# Reshaping a nanobody against a Clostridium GH25 lysozyme

The target, a GH25 family lysozyme from Clostridium or one domain of it: MRGIDISMHNGNINFDSVKNAGYDVVIIKATEGVQYVDPFLGQHYNGAKAAGLNIGFYHFMSEKTDPSQQAVDFWNSIKDKQFNVMPCLDIETNSWGRSSNQITDRCLEFLNKFKALSGLSCM

The starting nanobody: QVQLQESGGGLVQAGGSLRLSCAASGSISIDAKMGWYRQAPGKQREFVAISYRGRTYYAGSVKGRFTISRDNAKNTVYLQMNSLEPEDTAVYYCNVYDDDEQYWGQGTQVTVSA

In silico complex, binder last:
């Protein structure tokens, strides 16, 4: 099963072409930090659903804002959408120079809050 | 702290054009996402256009008719709106997302008459 991650950076996407290229799964950026929803979330979701692709969502972790609030915003953005891939937490930066333990604690706070809100695991 | 001021809204006939401006006060990084959202009466605020790192992104409903541009020296973003339709009637909001903080303007009314 082959997947791609997509966000605003990909712009408008022809999801039939994605499927014809051999991808089965799209992981759509839903949110970043606090109060920010990816501008293409709706369009990407509707297009992927219409093409019959397997759908997941990801949240881009902010180093600055509260992990529990980020989890709230992530769940609120996807809770009314249909998906069949485990939600994902994306951690790509460490501009604040945190230790591995500090990064782990922030991730656990997010994951625990997400589980409490949704009843779902997040990876 | 960033404050945003929109201008350029007004009443226009279908097929007409308007140019919106949004000036930001305060420090904005070169990595800021600057753009426009709109909200019609009784509807949710929706994405219109964003300028980010020299690239531009548009909602499907406005692509080809609207053009976003940005003057980093003036901390100003513009929205050129051509071929306006009654469905474009909304309050247009300037938005800046920078350093994990989101800022909104107070909005400017655009009304497109048939």
């Amino acid at each position: 099963m082959r997947g791609i991650d997509i966000s605003m950076h990909n712009g408008n996407i022809n999801f039939d072409s994605v499927k014809n290229a051999g991808y089965d799964v799209v992981i759509i950026k839903a949110t970043e930090g606090v109060q920010y929803v990816d501008p293409f979330l709706g369009q990407h979701y509707n297009g992927a659903k219409a093409a019959g692709l397997n759908i997941g969502f990801y949240h881009f972790m902010s180093e600055k804002t509260d992990p529990s609030q980020q989890a709230v915003d992530f769940w609120n953005s996807i809770k009314d959408k249909q998906f069949n891939v485990m939600p994902c937490l994306d951690i790509e930066t460490n501009s604040w120079g945190r230790s591995s333990n500090q990064i782990t604690d922030r991730c656990l706070e997010f994951l625990n809050k997400f589980k409490a809100l949704s009843g779902l695991s997040c990876m | 702290q960033v404050q945003l001021q929109e201008s350029g809204g007004g009443l226009v006939q279908a097929g007409g054009s308007l140019r919106l401006s949004c000036a930001a006060s305060g420090s904005i990084s070169i990595d800021a996402k600057m753009g426009w959202y709109r909200q019609a009466p009784g509807k949710q605020r929706e994405f219109v256009a964003i300028s980010y790192r020299g690239r531009t992104y548009y909602a499907g409903s406005v692509k080809g008719r609207f053009t976003i541009s940005r003057d980093n020296a003036k901390n100003t973003v513009y929205l050129q709106m051509n071929s306006l339709e009654p469905e474009d009637t909304a309050v247009y909001y300037c938005n800046v997302y920078d350093d994990d903080e989101q800022y909104w303007g107070q909005g400017t009314q655009v009304t497109v008459s048939a």

The target site combines helical M8, H9, F40 and Q43 with loop residues including N12, E32 to Y36, P39, S62 and K64. Numbering is sequential along each chain and follows no antibody scheme.

At the start, the binder's K33 in CDR1 forms a salt bridge with target E32. Its framework F47 and CDR2 residues I50, Y52, R55 and Y57 cover target M8, H9, P39 and F40, while CDR3 reaches the target loops around Y36 and K64.

All structures and binding outcomes here come from computational prediction and are not measurements. Each mutant is a binder built from, and compared with, the running best, initially the starting nanobody.

## K33Y+Q102N

What is the expected binding outcome of K33Y+Q102N? Probably unchanged binding, so neither substitution is kept.

Binder Y33 trades the salt bridge to target E32 for a hydrogen bond and still rests on target M8 and Y36. It also removes a positive charge near target K29, which may compensate. Binder N102 preserves the hydrogen bond to the target's Q35 backbone.

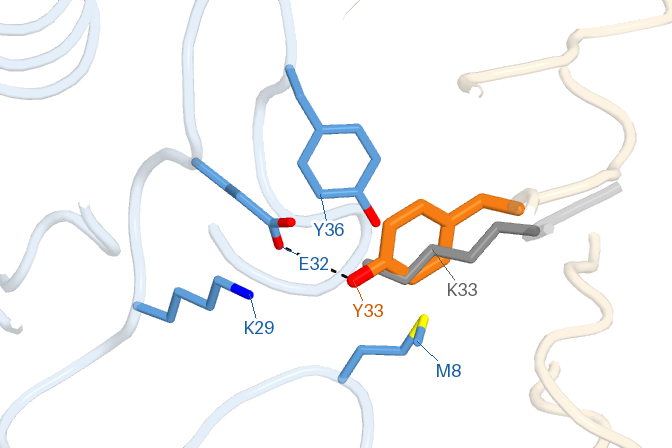
K33Y, with the old side chain gray, the new one orange, and target M8, K29, E32 and Y36 blue. These views use one predicted model apiece and draw its polar contacts as dashes; the text goes by what most predictions agree on, which may be fewer bonds.

## Y57L+Y97M

How would you describe the impact of Y57L+Y97M on binding? Strongly negative, most likely.

Binder Y57 lies against target M8, H9 and F40, and binder Y97 against target E32 and Y36. Losing both rings may cost too much packing, but the mutant has no reliable pose to inspect.

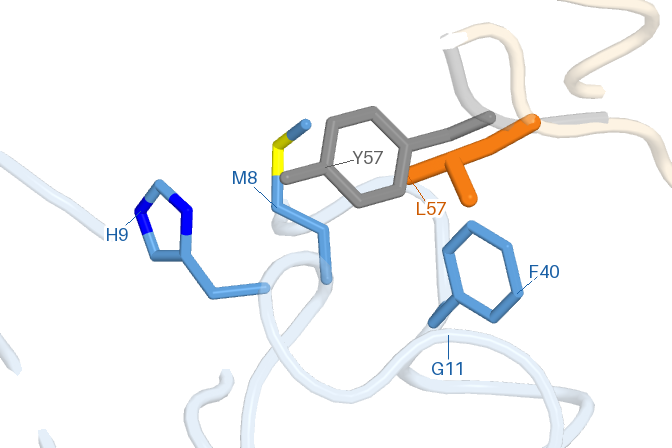
Y57L beside target M8, H9 and F40.

## K33W+Y97M

True or false: K33W+Y97M would impair recognition of the target? True, and the predicted loss is large.

The binder cannot be placed with confidence. Neither new side chain is charged, so giving up the salt bridge to target E32 may contribute.

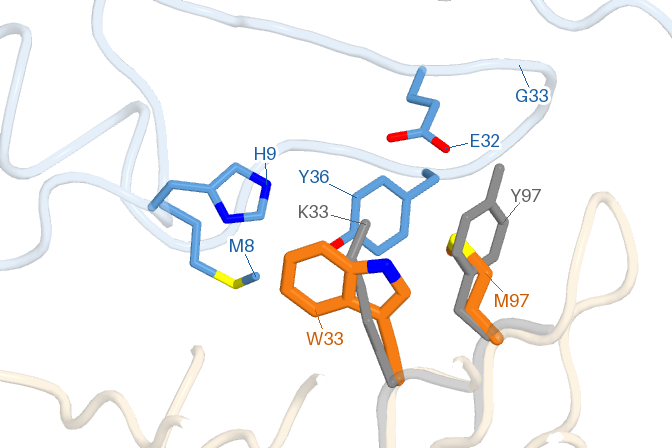
K33W+Y97M laid onto the earlier design's pose, near target M8, E32 and Y36.

## Y58D+Q102L

What is the expected outcome of Y58D+Q102L? Probably improved binding, making this the running best.

Binder Y58 only grazes target N12 and F40, whereas D58 hydrogen-bonds to that N12 through its backbone. Binder L102 exchanges a hydrogen bond for packing against target Q35 and Y36, whose ring plausibly suits a nonpolar neighbor. Either substitution could drive the gain, which comes although binder Y97 loses its hydrogen bond to target E32.

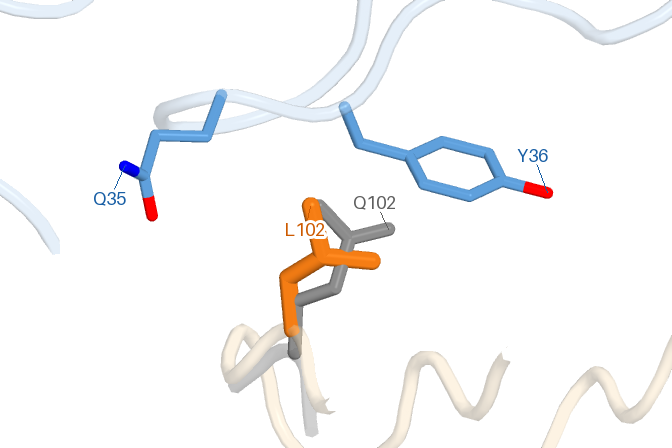
Q102L beside target Q35 and Y36.

## K33R+R53G+Y97R

How would K33R+R53G+Y97R affect binding? Very negatively, most likely.

No dependable pose emerges. Binder R53 has no steady contact to lose, which points toward the other positions. Arginine could pair with target E32, but may fit poorly where lysine and tyrosine lie against target Y36.

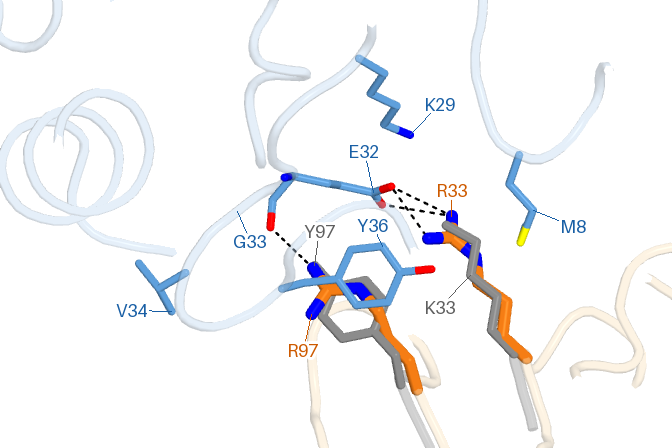
K33R+Y97R among target M8, K29, E32 and Y36.

## K33Y+D58Y

True or false: K33Y+D58Y would impair recognition? True, binding is predicted to weaken.

Binder Y33 again replaces the salt bridge with a hydrogen bond, while Y58 gives up the backbone bond to target N12. Since K33Y is tolerated alongside Q102N, the reversal at 58 is the likelier cause.

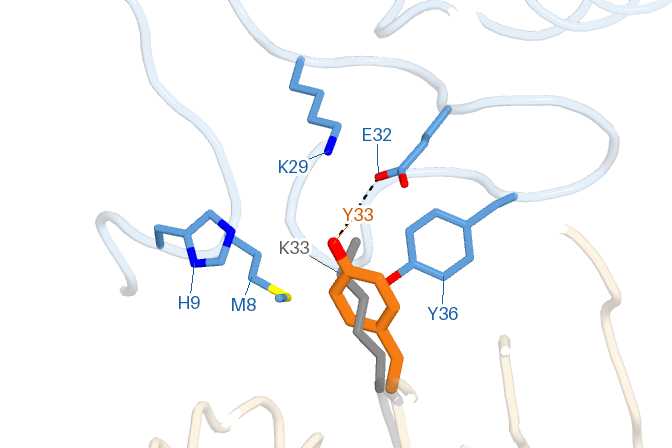
K33Y near target M8, K29, E32 and Y36.

## A32S+Y57G

What outcome would you expect from A32S+Y57G? Probably improved binding, and both substitutions carry forward.

Binder position 32 has no steady contact before or after. Binder G57 loses the tyrosine's packing and merely brushes target F40, but binder Y52 and R55 gain hydrogen bonds to the target's H9 backbone. Binder K33 also no longer lies close to target K29. Removing the ring may let CDR2 settle more favorably.

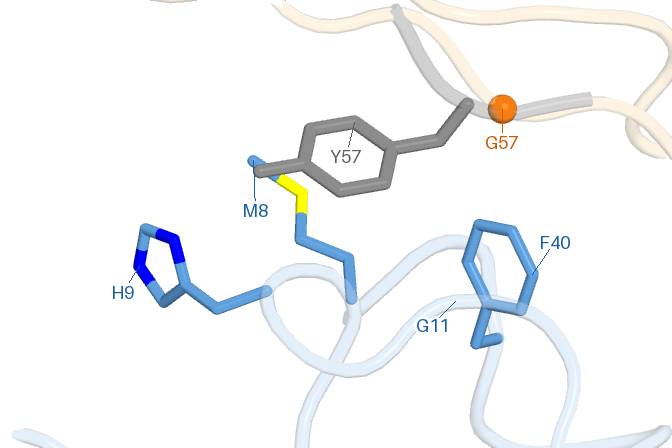
Y57G beside target M8, H9 and F40.

## I50T+D99G

How would you describe the impact of I50T+D99G? Strongly negative, most likely.

Binder T50 still meets target M8 and adds target P39, but brings a hydroxyl to a nonpolar patch. Binder G99 loses the salt bridge to target K64, and neighboring D100 loses its hydrogen bond to target S62. Both substitutions could be costly.

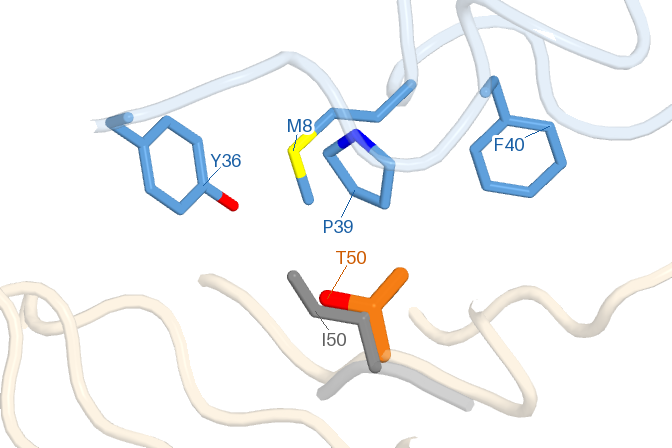
I50T among target M8, Y36, P39 and F40.

## K33G+Y52I+D58Q

True or false: K33G+Y52I+D58Q would impair recognition? True, severely so in the prediction.

No credible pose is found. Binder D58 makes only glancing contact in the running best, so the likelier costs are the lysine's salt bridge to target E32 and the tyrosine's hydrogen bonds to target M8 and H9.

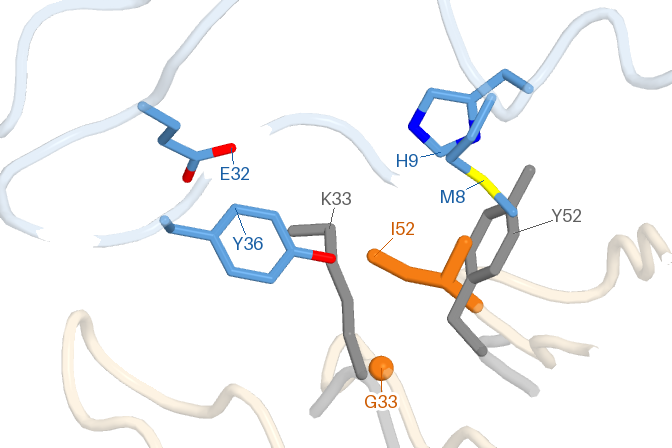
K33G+Y52I near target M8, H9, E32 and Y36.

## Y52R+G57I+Y97T

What is the expected outcome of Y52R+G57I+Y97T? Probably much diminished binding.

The binder loses one ring from target M8 and H9 and another from target E32 and Y36, while regaining bulk at 57. With the pose uncertain, these possible causes cannot be separated.

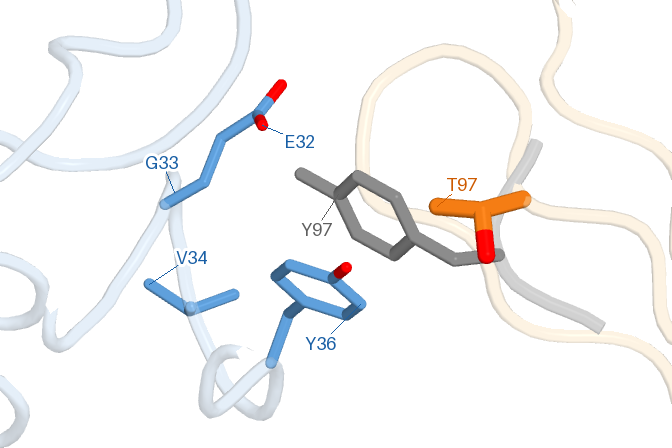
Y97T beside target E32, V34 and Y36.

## Y97L+D99S

How would Y97L+D99S affect binding? Negatively, most likely.

Binder L97 stays against target Y36 but no longer reaches target E32. Uncharged S99 cannot form the salt bridge to target K64, and binder Y52 loses its bond to the target's H9 backbone. Leucine seems to fill only part of the ring's role.

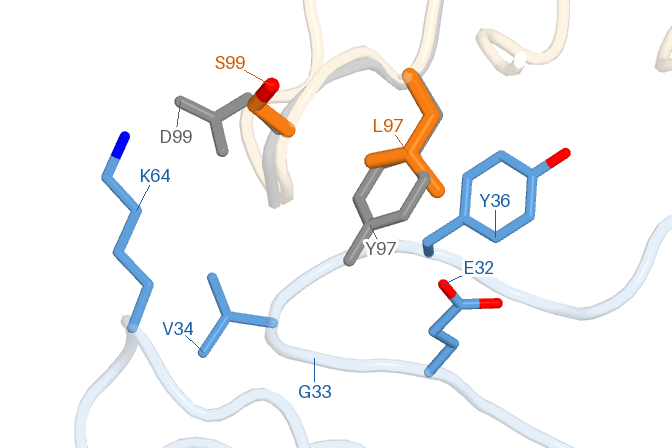
Y97L+D99S near target E32, Y36 and K64.

## K33L+L102P

True or false: K33L+L102P would impair recognition? True, a steep decline is predicted.

The mutant has no trustworthy pose. Binder L33 offers no charge to target E32, and proline may distort the binder's backbone where L102 meets target Q35 and Y36.

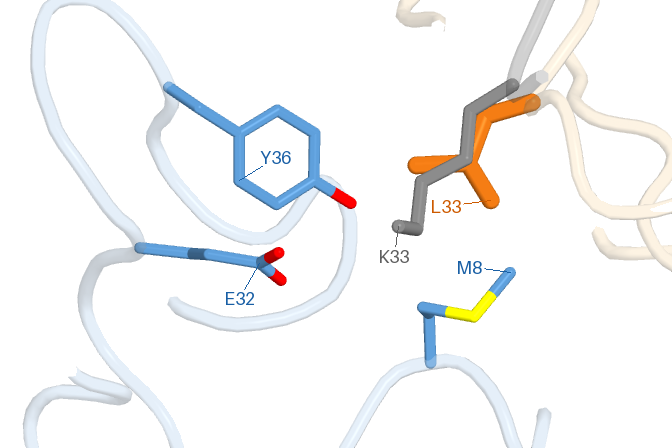
K33L beside target M8, E32 and Y36.

## I30S+R53G+D58T

What outcome would you expect from I30S+R53G+D58T? Probably improved binding, so this becomes the running best.

Binder positions 30 and 53 make no steady contact in either form. Binder T58 restores the backbone hydrogen bond to target N12, and the binder's G60 backbone gains bonds to target N12 and Q43. This anchoring may outweigh binder Y52's lost bond to the target's H9 backbone, though no single substitution can be credited.

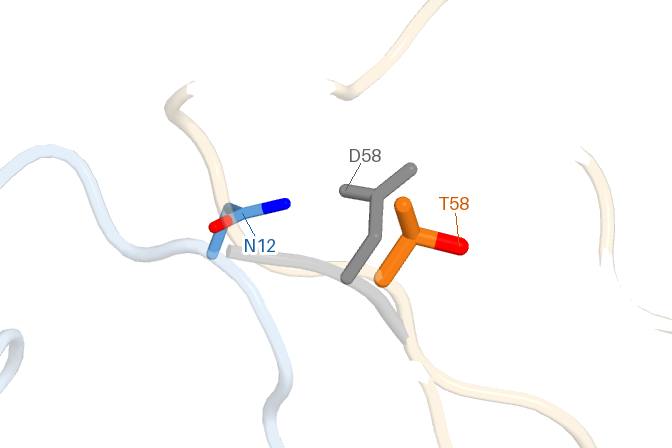
D58T beside target N12.

## R55Q+L102M

How would you describe the impact of R55Q+L102M? Very negative, most likely.

Binder Q55 keeps one hydrogen bond to target H9 but loses arginine's packing and its bond to that residue's backbone. Binder G60 also loses its bond to target Q43. Because binder M102 retains leucine's partners, the shorter side chain at 55 is the stronger suspect.

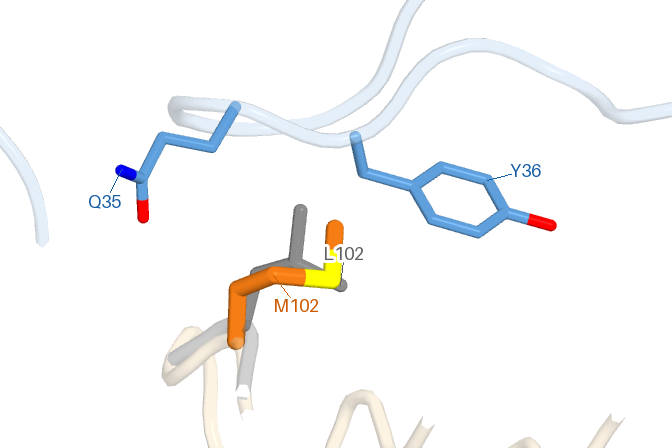
L102M beside target Q35 and Y36.

## Y52Q+Y97H

True or false: Y52Q+Y97H would impair recognition? True, modelled binding is far poorer.

Binder Q52 hardly reaches target M8 and H9, and binder H97 shifts from target E32 toward target V34 and Q35. Binder K33, R55 and G60 also lose contacts, suggesting a wider disturbance that new packing elsewhere fails to offset.

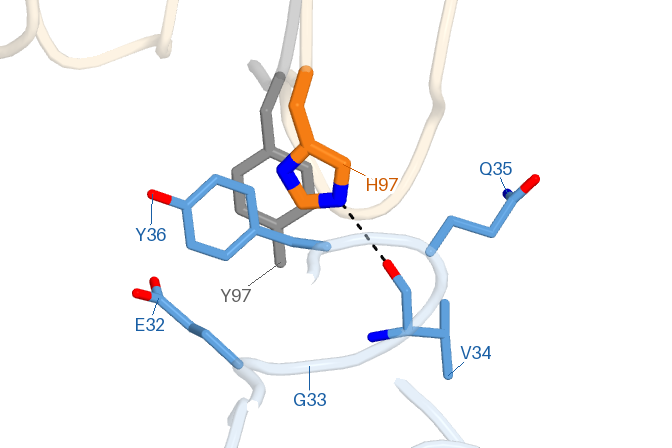
Y97H along target E32 to Y36.

## Y52L+T58S

What is the expected outcome of Y52L+T58S? Probably greatly diminished binding.

Binder L52 still lies against target M8 and H9 but has no hydroxyl to bond with the histidine. Backbone bonds from binder positions 58 and 60, to target N12 and Q43 respectively, also disappear. Packing alone appears insufficient here.

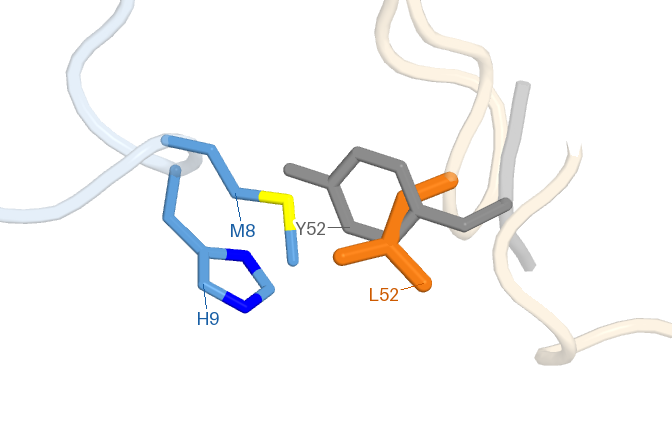
Y52L beside target M8 and H9.

## T58A+L102A

How would T58A+L102A affect binding? Negatively, most likely.

Binder A102 seems too short to cover target Q35 and Y36, and binder Y97 slips off target E32. Binder A58 loses the backbone bond to target N12, suggesting that the side chain helps position the main chain.

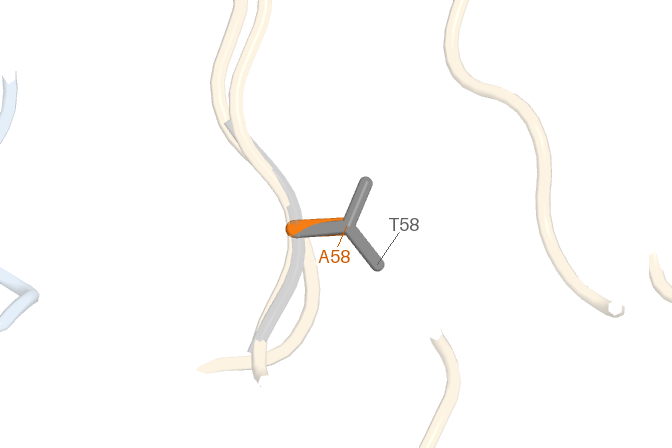
T58A, with no target residue close enough to draw.

## G57L+T58N+Y97M

True or false: G57L+T58N+Y97M would impair recognition? True, and the computed drop is large.

Binder L57 gains packing against target F40, but binder N58 and G60 lose their bonds to target N12, perhaps because the added bulk displaces the loop. Binder M97 keeps contact with target Y36 but not target E32.

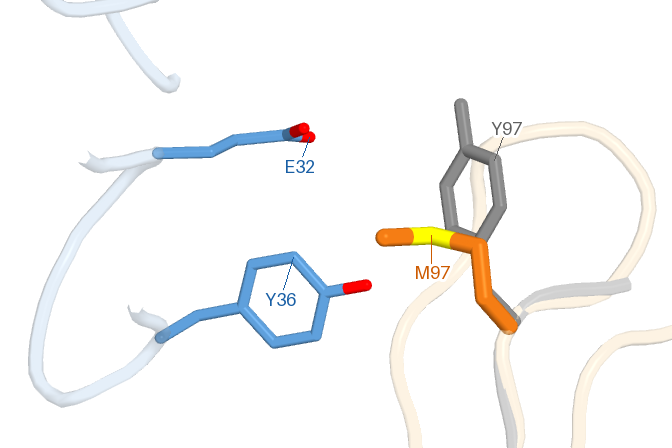
Y97M near target E32 and Y36, with the old binder laid onto the new pose.

## A59H+Y97W

What outcome would you expect from A59H+Y97W? Probably diminished binding.

Binder H59 presses against target Q43, which alanine only skims. Binder W97 keeps the tyrosine's packing and adds a hydrogen bond to target E32. These contacts do not explain the decline.

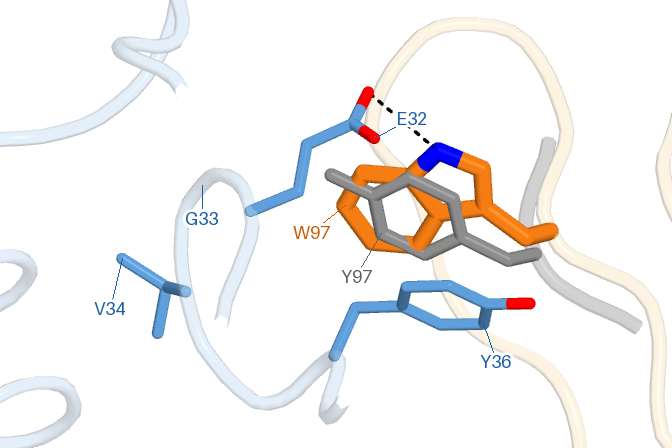
Y97W beside target E32, V34 and Y36.

## The resulting design

The overall best carries I30S+A32S+R53G+Y57G+Y58T+Q102L relative to the start. It is predicted to bind far better, with a confidently modelled interface.

Its sequence: QVQLQESGGGLVQAGGSLRLSCAASGSISSDSKMGWYRQAPGKQREFVAISYGGRTGTAGSVKGRFTISRDNAKNTVYLQMNSLEPEDTAVYYCNVYDDDELYWGQGTQVTVSA

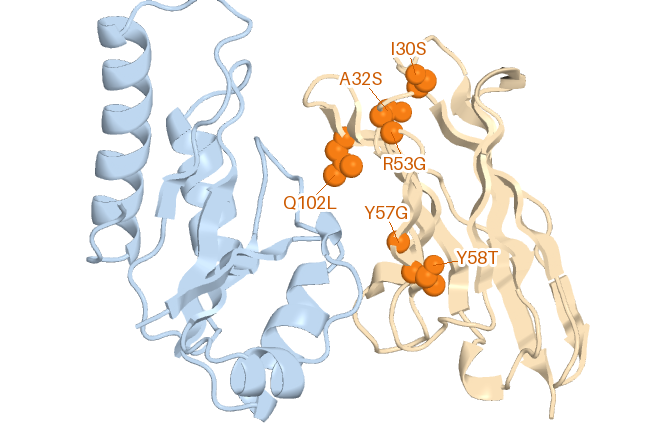
The final complex, with the target pale blue, the binder pale orange, and side chains that differ from the start as orange spheres.

## What this target wants from a binder

Every mutant combines substitutions, so preferences at single positions are inferences. Around target E32 and Y36, the predictions favor a binder with K33 for its salt bridge, Y97 for aromatic packing and L102 for nonpolar contact. Acidic binder D99 and E101 complement target K64.

Against target M8, P39 and F40, they favor the binder's hydrophobic F47 and I50. Target H9 suits side chains that both pack and hydrogen-bond, as binder Y52 and R55 do. Small binder G57 and T58 accompany a backbone that reaches target N12 and Q43.

The predictions disfavor mutants that replace binder Y52 or Y97, even with tryptophan at 97, or that remove the charge at 55 or 99. Replacing binder K33 is tolerated only with tyrosine, and only in one pairing. Extra contacts alone do not ensure better predicted binding, especially when they come at the expense of hydrogen bonds to target H9, N12 and Q43.